Mutating a minibinder against a ring-hydroxylating dioxygenase beta subunit

The surface covered in this study belongs to the beta subunit of a Novosphingobium ring-hydroxylating dioxygenase, and consists of a helix with neighbouring strand and loop residues. The binder was a helical protein of 63 residues. Every structure, and every verdict on whether binding rose, fell or held steady, came from computation rather than measurement.

Target sequence: MSAPSQDLLARMALTFEAQQFLYAEARLLDTQNYKAWLELVTDDIHYWAPVVESRERRHRAGHYVAAADESAYFDDTRATLGMRVARLGFPGAWAEVPPSRMTRLISNVEVGEQGAEDIPVRSCFYLFRSRLETEEDSYHGVREDVLRRVDGELRLARRKIIFAQSVLTARSITTFL

Starting binder sequence: SIEDLVEKIIENPDSAKEVVKQIIKEYPDKKEIAKAFLKEMELGPEEGKEFWAIFFKEFLKEQ

Structure prediction before any mutation:
Amino acid sequence: MSAPSQDLLARMALTFEAQQFLYAEARLLDTQNYKAWLELVTDDIHYWAPVVESRERRHRAGHYVAAADESAYFDDTRATLGMRVARLGFPGAWAEVPPSRMTRLISNVEVGEQGAEDIPVRSCFYLFRSRLETEEDSYHGVREDVLRRVDGELRLARRKIIFAQSVLTARSITTFL
Amino acid sequence: SIEDLVEKIIENPDSAKEVVKQIIKEYPDKKEIAKAFLKEMELGPEEGKEFWAIFFKEFLKEQ
Repeated sequence: MSAPSQDLLARMALTFEAQQFLYAEARLLDTQNYKAWLELVTDDIHYWAPVVESRERRHRAGHYVAAADESAYFDDTRATLGMRVARLGFPGAWAEVPPSRMTRLISNVEVGEQGAEDIPVRSCFYLFRSRLETEEDSYHGVREDVLRRVDGELRLARRKIIFAQSVLTARSITTFL
Repeated sequence: SIEDLVEKIIENPDSAKEVVKQIIKEYPDKKEIAKAFLKEMELGPEEGKEFWAIFFKEFLKEQ
């Protein structure tokens, strides 16, 4: 009956904008355009994926999420992300021939209450990756992001990745999430 | 950017000394950079480890 409130319209617009950012990011990562992906992050980014272990009984839910001072699959700044990109995505890296085929599904995007320029965004991800005829794997979980508006455009300022699966070694993750 | 500088070394390994000097000038937190190199040497894919070893060797010389 009545038109949506201005608050609802603003949240709809912000959610759509966040979704478009995340989908464009996913396409850059799926096509392994890692240098362009780095242009989407802020200079002060923190990119963090703590180790998640399923252990024989620990108190409570039986899962353990590592604290920031423990081992992590990623614990990176802008500079160290650049080092990873230099290794992974440079043209002519023969180790990536044929390149992995990757598809990311990004879903359940929720925009939280924003501060002055920071927008908390939560999403689920599912990454399928295959390389050669016999190497297939997948990763899935949740991302807790902060997007920051810089000169009118969104950039990724923080990403915390919580896998919904046990990942045994950091070396098995040779892309970004 | 650091990724662009490292790419120059990949394309021309003979430039490693000059490029490493530029990286050190632009990214003065040497401990952060050194930790990233060690991580790539130990945990990264086997492909390219010789490159990272060359890069790290030149980085240590500029200390």

The starting binder could not be placed on the target with confidence. Each mutant was built on the best design so far, called the reference, and compared with it. All mutations were in the binder.

1. Lys39Arg came out ahead in the prediction and became the reference. The binder now had a defined position, in which Arg39, on its third helix, formed a salt bridge with the target's Asp75 and hydrogen bonds to the backbone of Ala72 and Asp75. Arginine keeps lysine's charge but offers more hydrogen-bond donors, which may have helped it settle here.

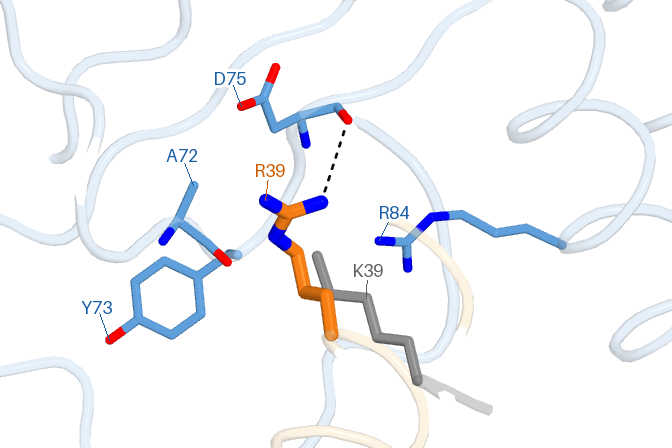
Lys39Arg near Ala72, Tyr73, Asp75 and Arg84, with the old side chain gray, the new one orange and target residues blue, as in all the close-ups. Throughout, dashed lines are the polar contacts of just the one model drawn; the text goes by what most predictions agree on, which may be fewer bonds.

2. Glu3Leu, Phe51Glu and Trp52Asn together came out far ahead in the prediction, and all were carried forward. Glu3 had touched the target's Leu38 and Gly82 and paired with Arg78, whereas Leu3 had no lasting contact. Glu51 met the target's Gly92, where Phe51 had held nothing steadily. Trp52 had rested on Met83 and Arg87, while Asn52 only grazed Arg87 and Trp94. The binder shifted: its Ile2 left the target helix, its Glu32 hydrogen-bonded to Thr77, and its Glu40 reached Arg87 and Ser172. The new placement may explain the gain, but no single mutation could be credited.

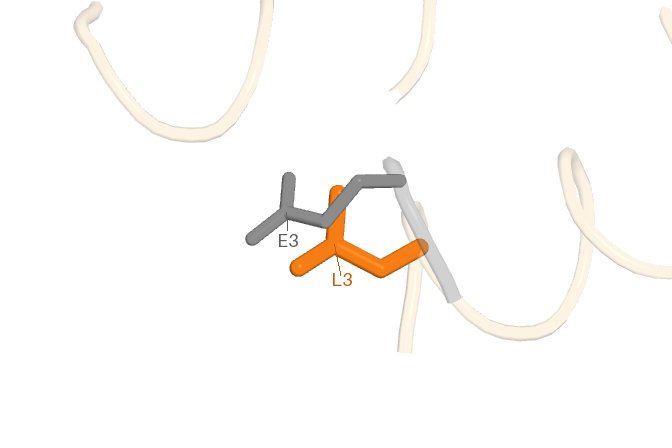
Glu3Leu, with the old binder laid onto the new pose and no target residue near enough to draw.

3. Leu43Glu finished about level in the prediction and was not kept. Leu43 had leaned on the target's Tyr73, while Glu43 merely brushed Arg171. The binder's Arg39 lost its hold on Asp75 and Glu40 its bond to Ser172, but Ile33 gained the target's Ala79. The leucine's contact appeared dispensable in this mutant.

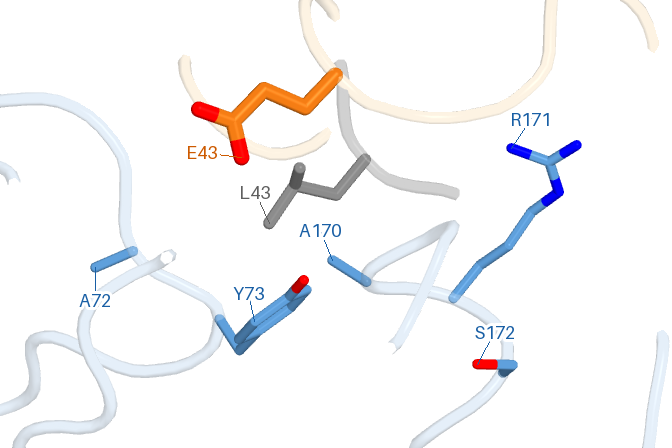
Leu43Glu beside the target's Ala72, Tyr73, Ala170, Arg171 and Ser172.

4. Ala36Trp, Arg39Met and Phe59Leu fell far behind in the prediction, with no reliable placement, and were discarded. In the reference, Ala36 touched the target's Thr80, Arg39 bonded to the Asp75 backbone and paired with Asp76, and Phe59 covered Met83 and Ala86. Crowding by tryptophan, loss of arginine's polar bonds and removal of an aromatic ring were all plausible causes, but could not be separated.

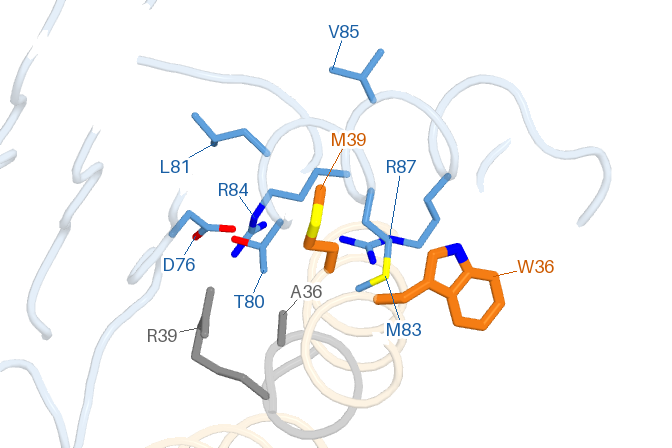
Arg39Met and Ala36Trp laid onto the earlier design's pose, near the target's Asp76, Thr80, Met83 and Arg84.

5. Leu43Met also came out far behind in the prediction and was dropped. Leucine's contact with the target's Tyr73 gave way to a complex too uncertain to interpret. The contacts did not explain this, since methionine is a mild substitute for leucine and glutamate had been tolerated at the same position.

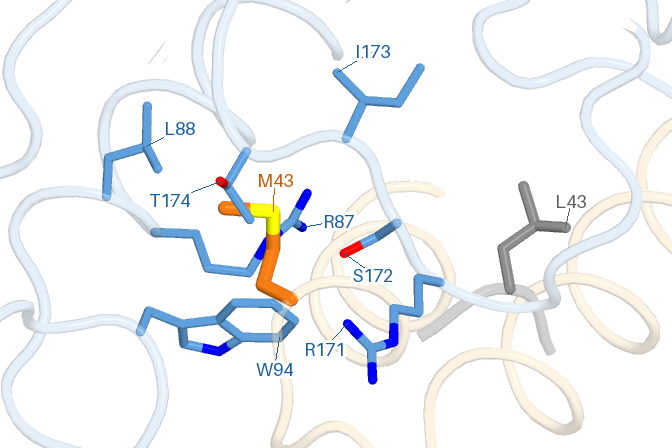
Leu43Met laid onto the earlier design's pose, with target residues including Arg87, Trp94, Arg171 and Ser172.

6. With Phe55Leu, the prediction put the mutant far behind, so the reference stood. Phe55, on the binder's fourth helix, had lain across the target's Met83, Ala86, Arg87 and Phe90, whereas the leucine mutant had no dependable placement. Leucine is also hydrophobic, but probably lacked the broad, flat face needed to span this patch.

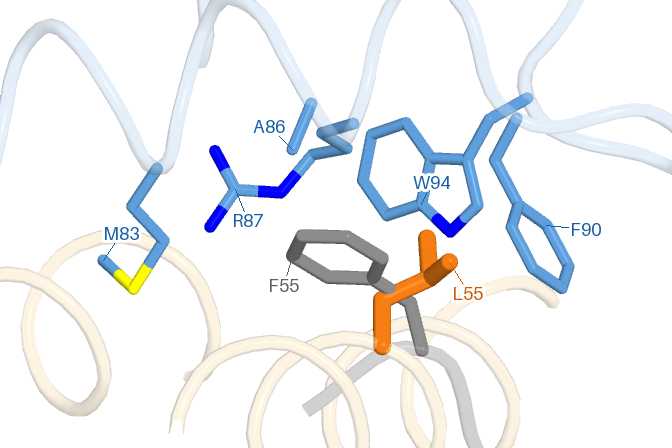
Phe55Leu with the target's Met83, Ala86, Arg87, Phe90 and Trp94.

7. Glu40Thr came out behind in the prediction and was set aside. Glu40 had formed salt bridges with the target's Arg84 and Arg87 and a hydrogen bond with Ser172; Thr40 made no persistent contact. The binder's Glu32 also let go of Thr77, although Ile33 gained Ala79 and Thr80. Short, neutral threonine presumably could neither reach the arginines nor complement their charge.

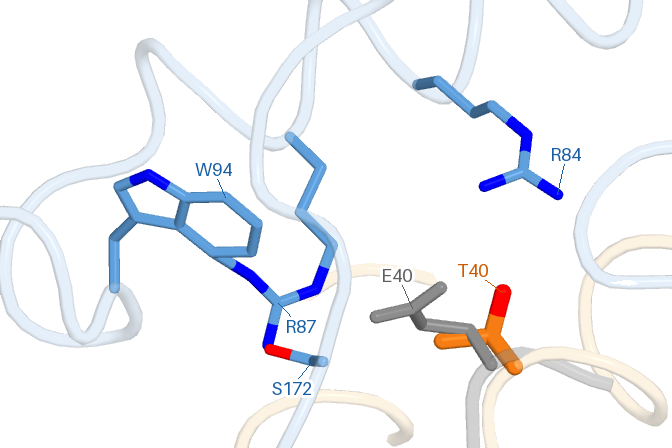
Glu40Thr and the target's Arg84, Arg87, Trp94 and Ser172.

8. Pro45His, Phe55Ala and Phe56Met left the mutant far behind in the prediction, without a trustworthy position, and none was kept. Pro45, in a binder loop, had only skimmed the target's Ser172, while Phe56 touched Met83 and Phe55 spanned the patch from Met83 to Phe90. Given mutant 6, losing the Phe55 ring was a likely contributor, though the other mutations may also have mattered.

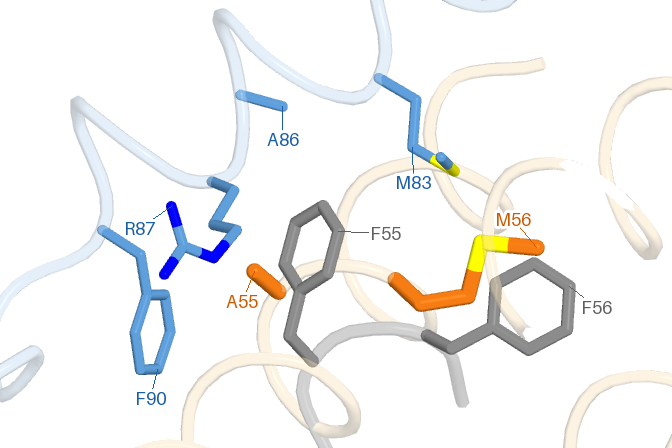
Phe55Ala and Phe56Met facing the target's Met83, Ala86, Arg87 and Phe90.

9. Ala36Leu moved ahead in the prediction and became the new reference. Alanine had reached only the target's Thr80, whereas leucine extended to Met83 and Arg84 as well. Nearby, the binder's Ile33 settled against Ala79 and Thr80, while Glu32 lost Thr77 and Arg39 lost its bond to the Asp75 backbone. Fuller nonpolar coverage of the target helix apparently outweighed those hydrogen bonds.

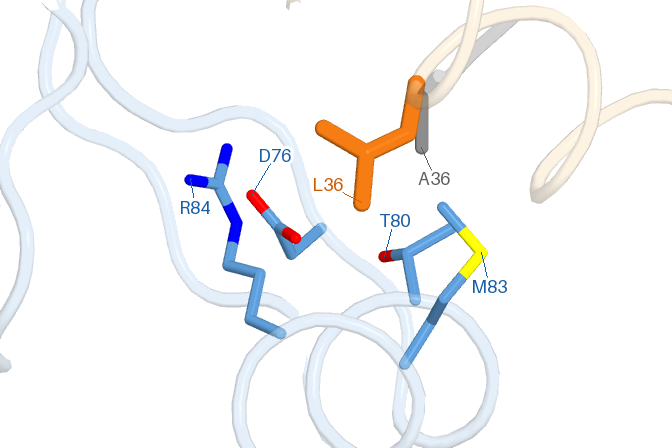
Ala36Leu among the target's Asp76, Thr80, Met83 and Arg84.

10. Ile33Val came out roughly even in the prediction, and isoleucine stayed. Valine touched the same target residues, Ala79, Thr80 and Met83. Both side chains are nonpolar and branched near the backbone, so isoleucine's extra carbon seemed to add little.

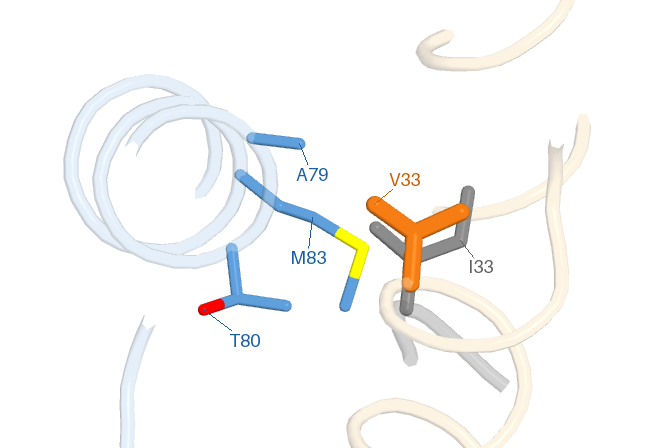
Ile33Val against the target's Ala79, Thr80 and Met83.

11. Ile33Asn ended up behind in the prediction and was not adopted. Asn33 kept none of isoleucine's contacts with the target's Ala79, Thr80 and Met83, and the binder sat differently. Taken with the valine result, this suggested that nonpolar character mattered more here than exact size, since an amide is costly to bury without hydrogen-bond partners.

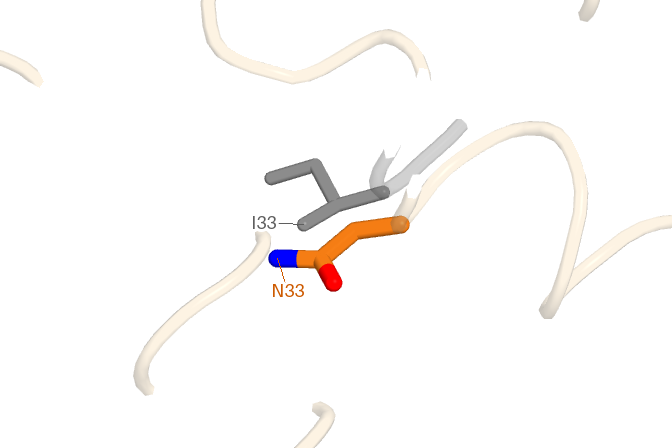
Ile33Asn, with the old binder laid onto the new pose and no target residue within drawing range.

12. Leu36Val, Arg39Trp and Glu51Val came out behind in the prediction, leaving the reference unchanged. Val36 retained leucine's partners on the target, Thr80, Met83 and Arg84. Trp39 lay against Ser71, Ala72 and Tyr73, giving up arginine's hydrogen bond to the Ala72 backbone but also its awkward proximity to the positive Arg84. Val51 pressed on Phe90, Gly92 and Ala93, which Glu51 had only grazed. The binder's Glu40 also paired with Arg84, and its Pro45 met Trp94. Added contacts thus did not ensure a gain, and the responsible mutation remained unidentified.

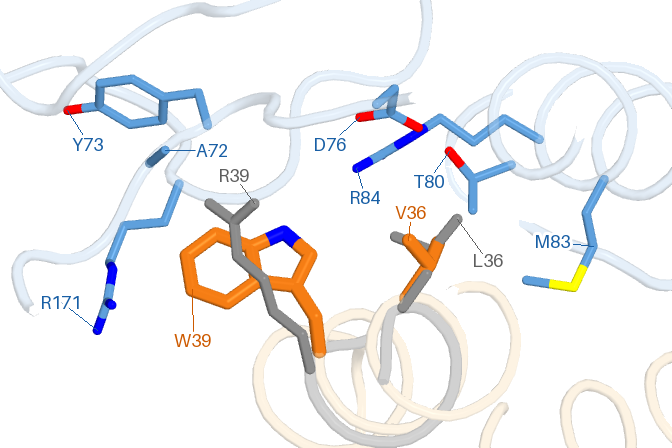
Arg39Trp and Leu36Val with target residues including Ala72, Tyr73, Thr80, Met83 and Arg84.

13. Glu32Ala, Glu51Asp and Phe55Asn put the mutant far behind in the prediction, and it was abandoned. No convincing complex emerged. The glutamates had been marginal, Glu32 just reaching the target's Thr80 and Glu51 skirting Phe90, Gly92 and Ala93. Replacing the well-packed Phe55 with a small polar residue was therefore the likeliest cause, although it was not tested alone.

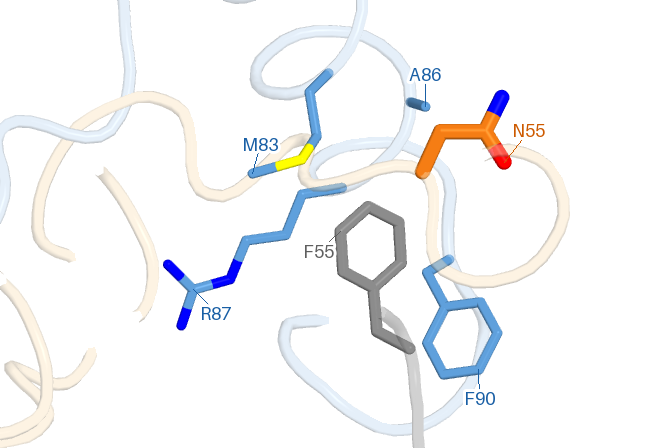
Phe55Asn laid onto the earlier design's pose, by the target's Met83, Ala86, Arg87 and Phe90.

14. For Leu36Asn, the prediction was far behind the reference, and leucine remained. Asn36 hydrogen-bonded to the target's Asp76 and still touched Thr80, but lost Met83 and Arg84. The binder's Glu42 also came near the like-charged Glu70 of the target. Asparagine is close to leucine in size, so its polarity was the probable problem, and the new hydrogen bond did not compensate.

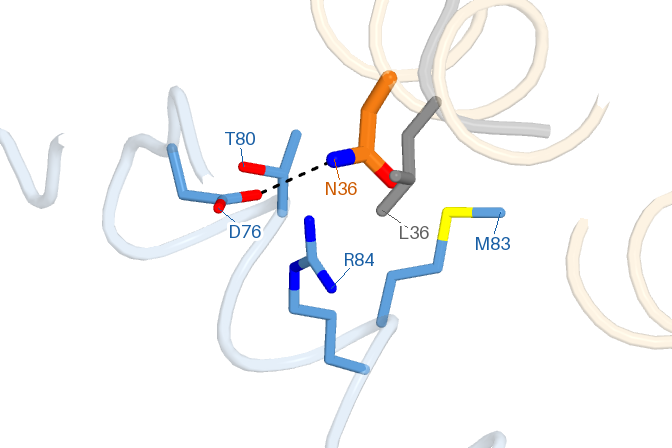
Leu36Asn with the target's Asp76, Thr80, Met83 and Arg84.

15. Gly48Val made little difference in the prediction and was not carried forward. Glycine had no regular partner, whereas valine touched the target's Trp94, and the binder's Glu51 gained a hydrogen bond to the Ala93 backbone. These additions lay at the rim of the interface, where partial exposure to water may have limited their value.

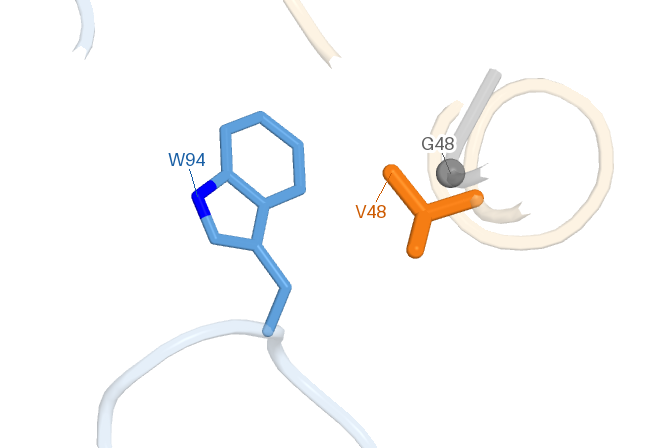
Gly48Val next to the target's Trp94.

16. Phe55Val came out far behind in the prediction and was rejected. Valine still touched the target's Ala86, Arg87 and Phe90, but not Met83. The losses spread along the binder, as Ile33 left Met83, Glu58 left Phe90 and Phe59 left Ala86. New contacts from the binder's Phe37, Glu40 and Pro45 did not make up for them. The Phe55 ring seemed to help seat its neighbours too.

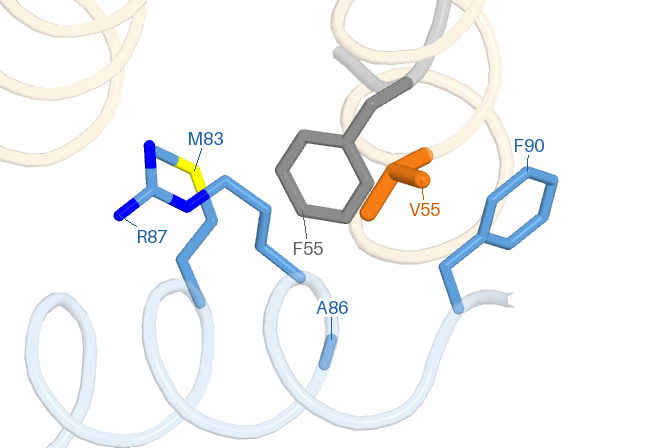
Phe55Val opposite the target's Met83, Ala86, Arg87 and Phe90.

17. Phe55Leu, now on the reference containing Leu36, again landed far behind in the prediction and was not retained. This time the binder could be placed, but Leu55 kept only the target's Phe90, losing Met83, Ala86 and Arg87. The binder's Ile33, Glu58 and Phe59 lost the same contacts as in mutant 16, while Pro45 gained Trp94. Better packing at position 36 evidently did not make the ring expendable.

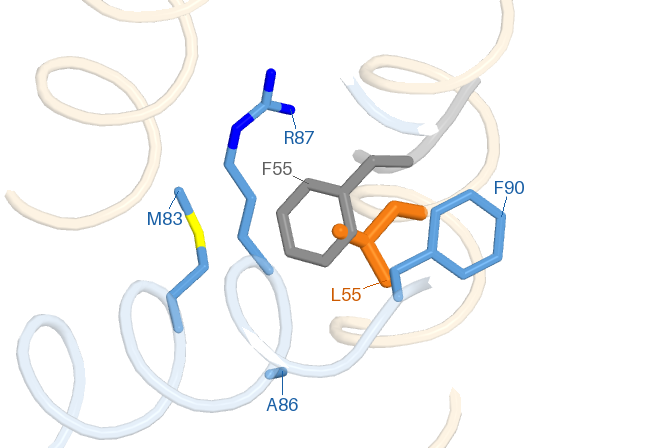
Phe55Leu near the target's Met83, Ala86, Arg87 and Phe90.

18. Glu40Phe, Ile54Leu and Phe55Ile came out far behind in the prediction, and the reference held. Phe40 touched the target's Met83 as well as Arg87, which Glu40 had already contacted. Leu54 lost isoleucine's faint contact with Phe90, and Ile55 kept Arg87 and Phe90 but not Met83 or Ala86. The binder's Phe37 and Glu51 gained contacts, while Ile33 and Glu58 lost some. The pattern resembled the other replacements of Phe55, though blame could not be assigned to that mutation alone.

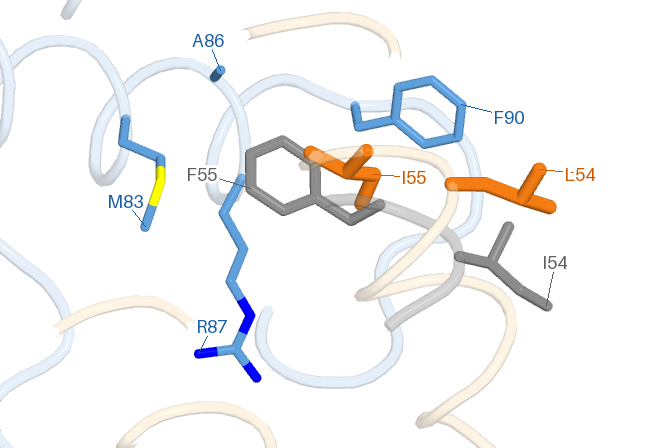
Phe55Ile and Ile54Leu with the target's Met83, Ala86, Arg87 and Phe90.

The best design overall was mutant 9, carrying Glu3Leu, Ala36Leu, Lys39Arg, Phe51Glu and Trp52Asn. It came out far ahead of the starting binder in the prediction, with a confidently modelled interface.

Final binder sequence: SILDLVEKIIENPDSAKEVVKQIIKEYPDKKEIAKLFLREMELGPEEGKEENAIFFKEFLKEQ

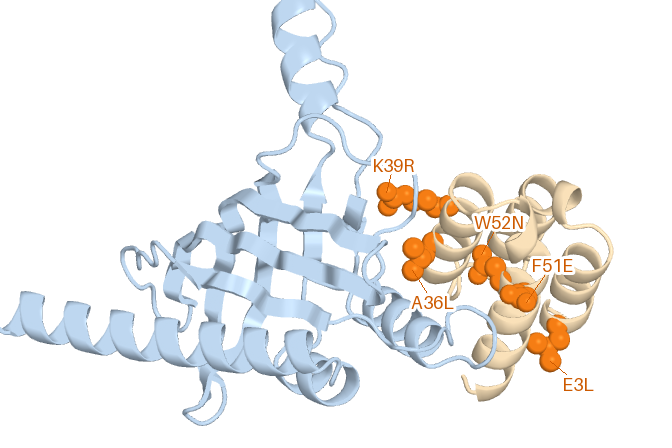
The whole final complex, with the target pale blue, the binder pale orange and side chains that differ from the start as orange spheres.

The predictions favored a binder that laid nonpolar side chains along the target helix from Ala79 to Arg87 and onward to Phe90, with Met83 at the centre. Binder position 55 was the most consistently sensitive: it called for phenylalanine, and every mutant lacking that ring fell far behind. Leucine at position 36 did better than alanine and much better than asparagine, while position 33 accepted isoleucine or valine. The binder's Phe56 and Phe59 completed the cover over Met83, and its Glu58 rested against Phe90, although none of these was tested alone.

Beside this core, the predictions preferred arginine to lysine at binder position 39, near the target's Ala72 backbone and Asp75, and glutamate to threonine at position 40, facing Arg84 and Arg87. Their exact partners varied between models, and their salt bridges were absent from the final one. The changes to avoid were smaller replacements for Phe55, polar asparagine at positions 33 or 36 and, for reasons that remained unclear, methionine at position 43. Extra contact at the rim near the target's Trp94 brought no predicted benefit, and never made up for a disturbed core.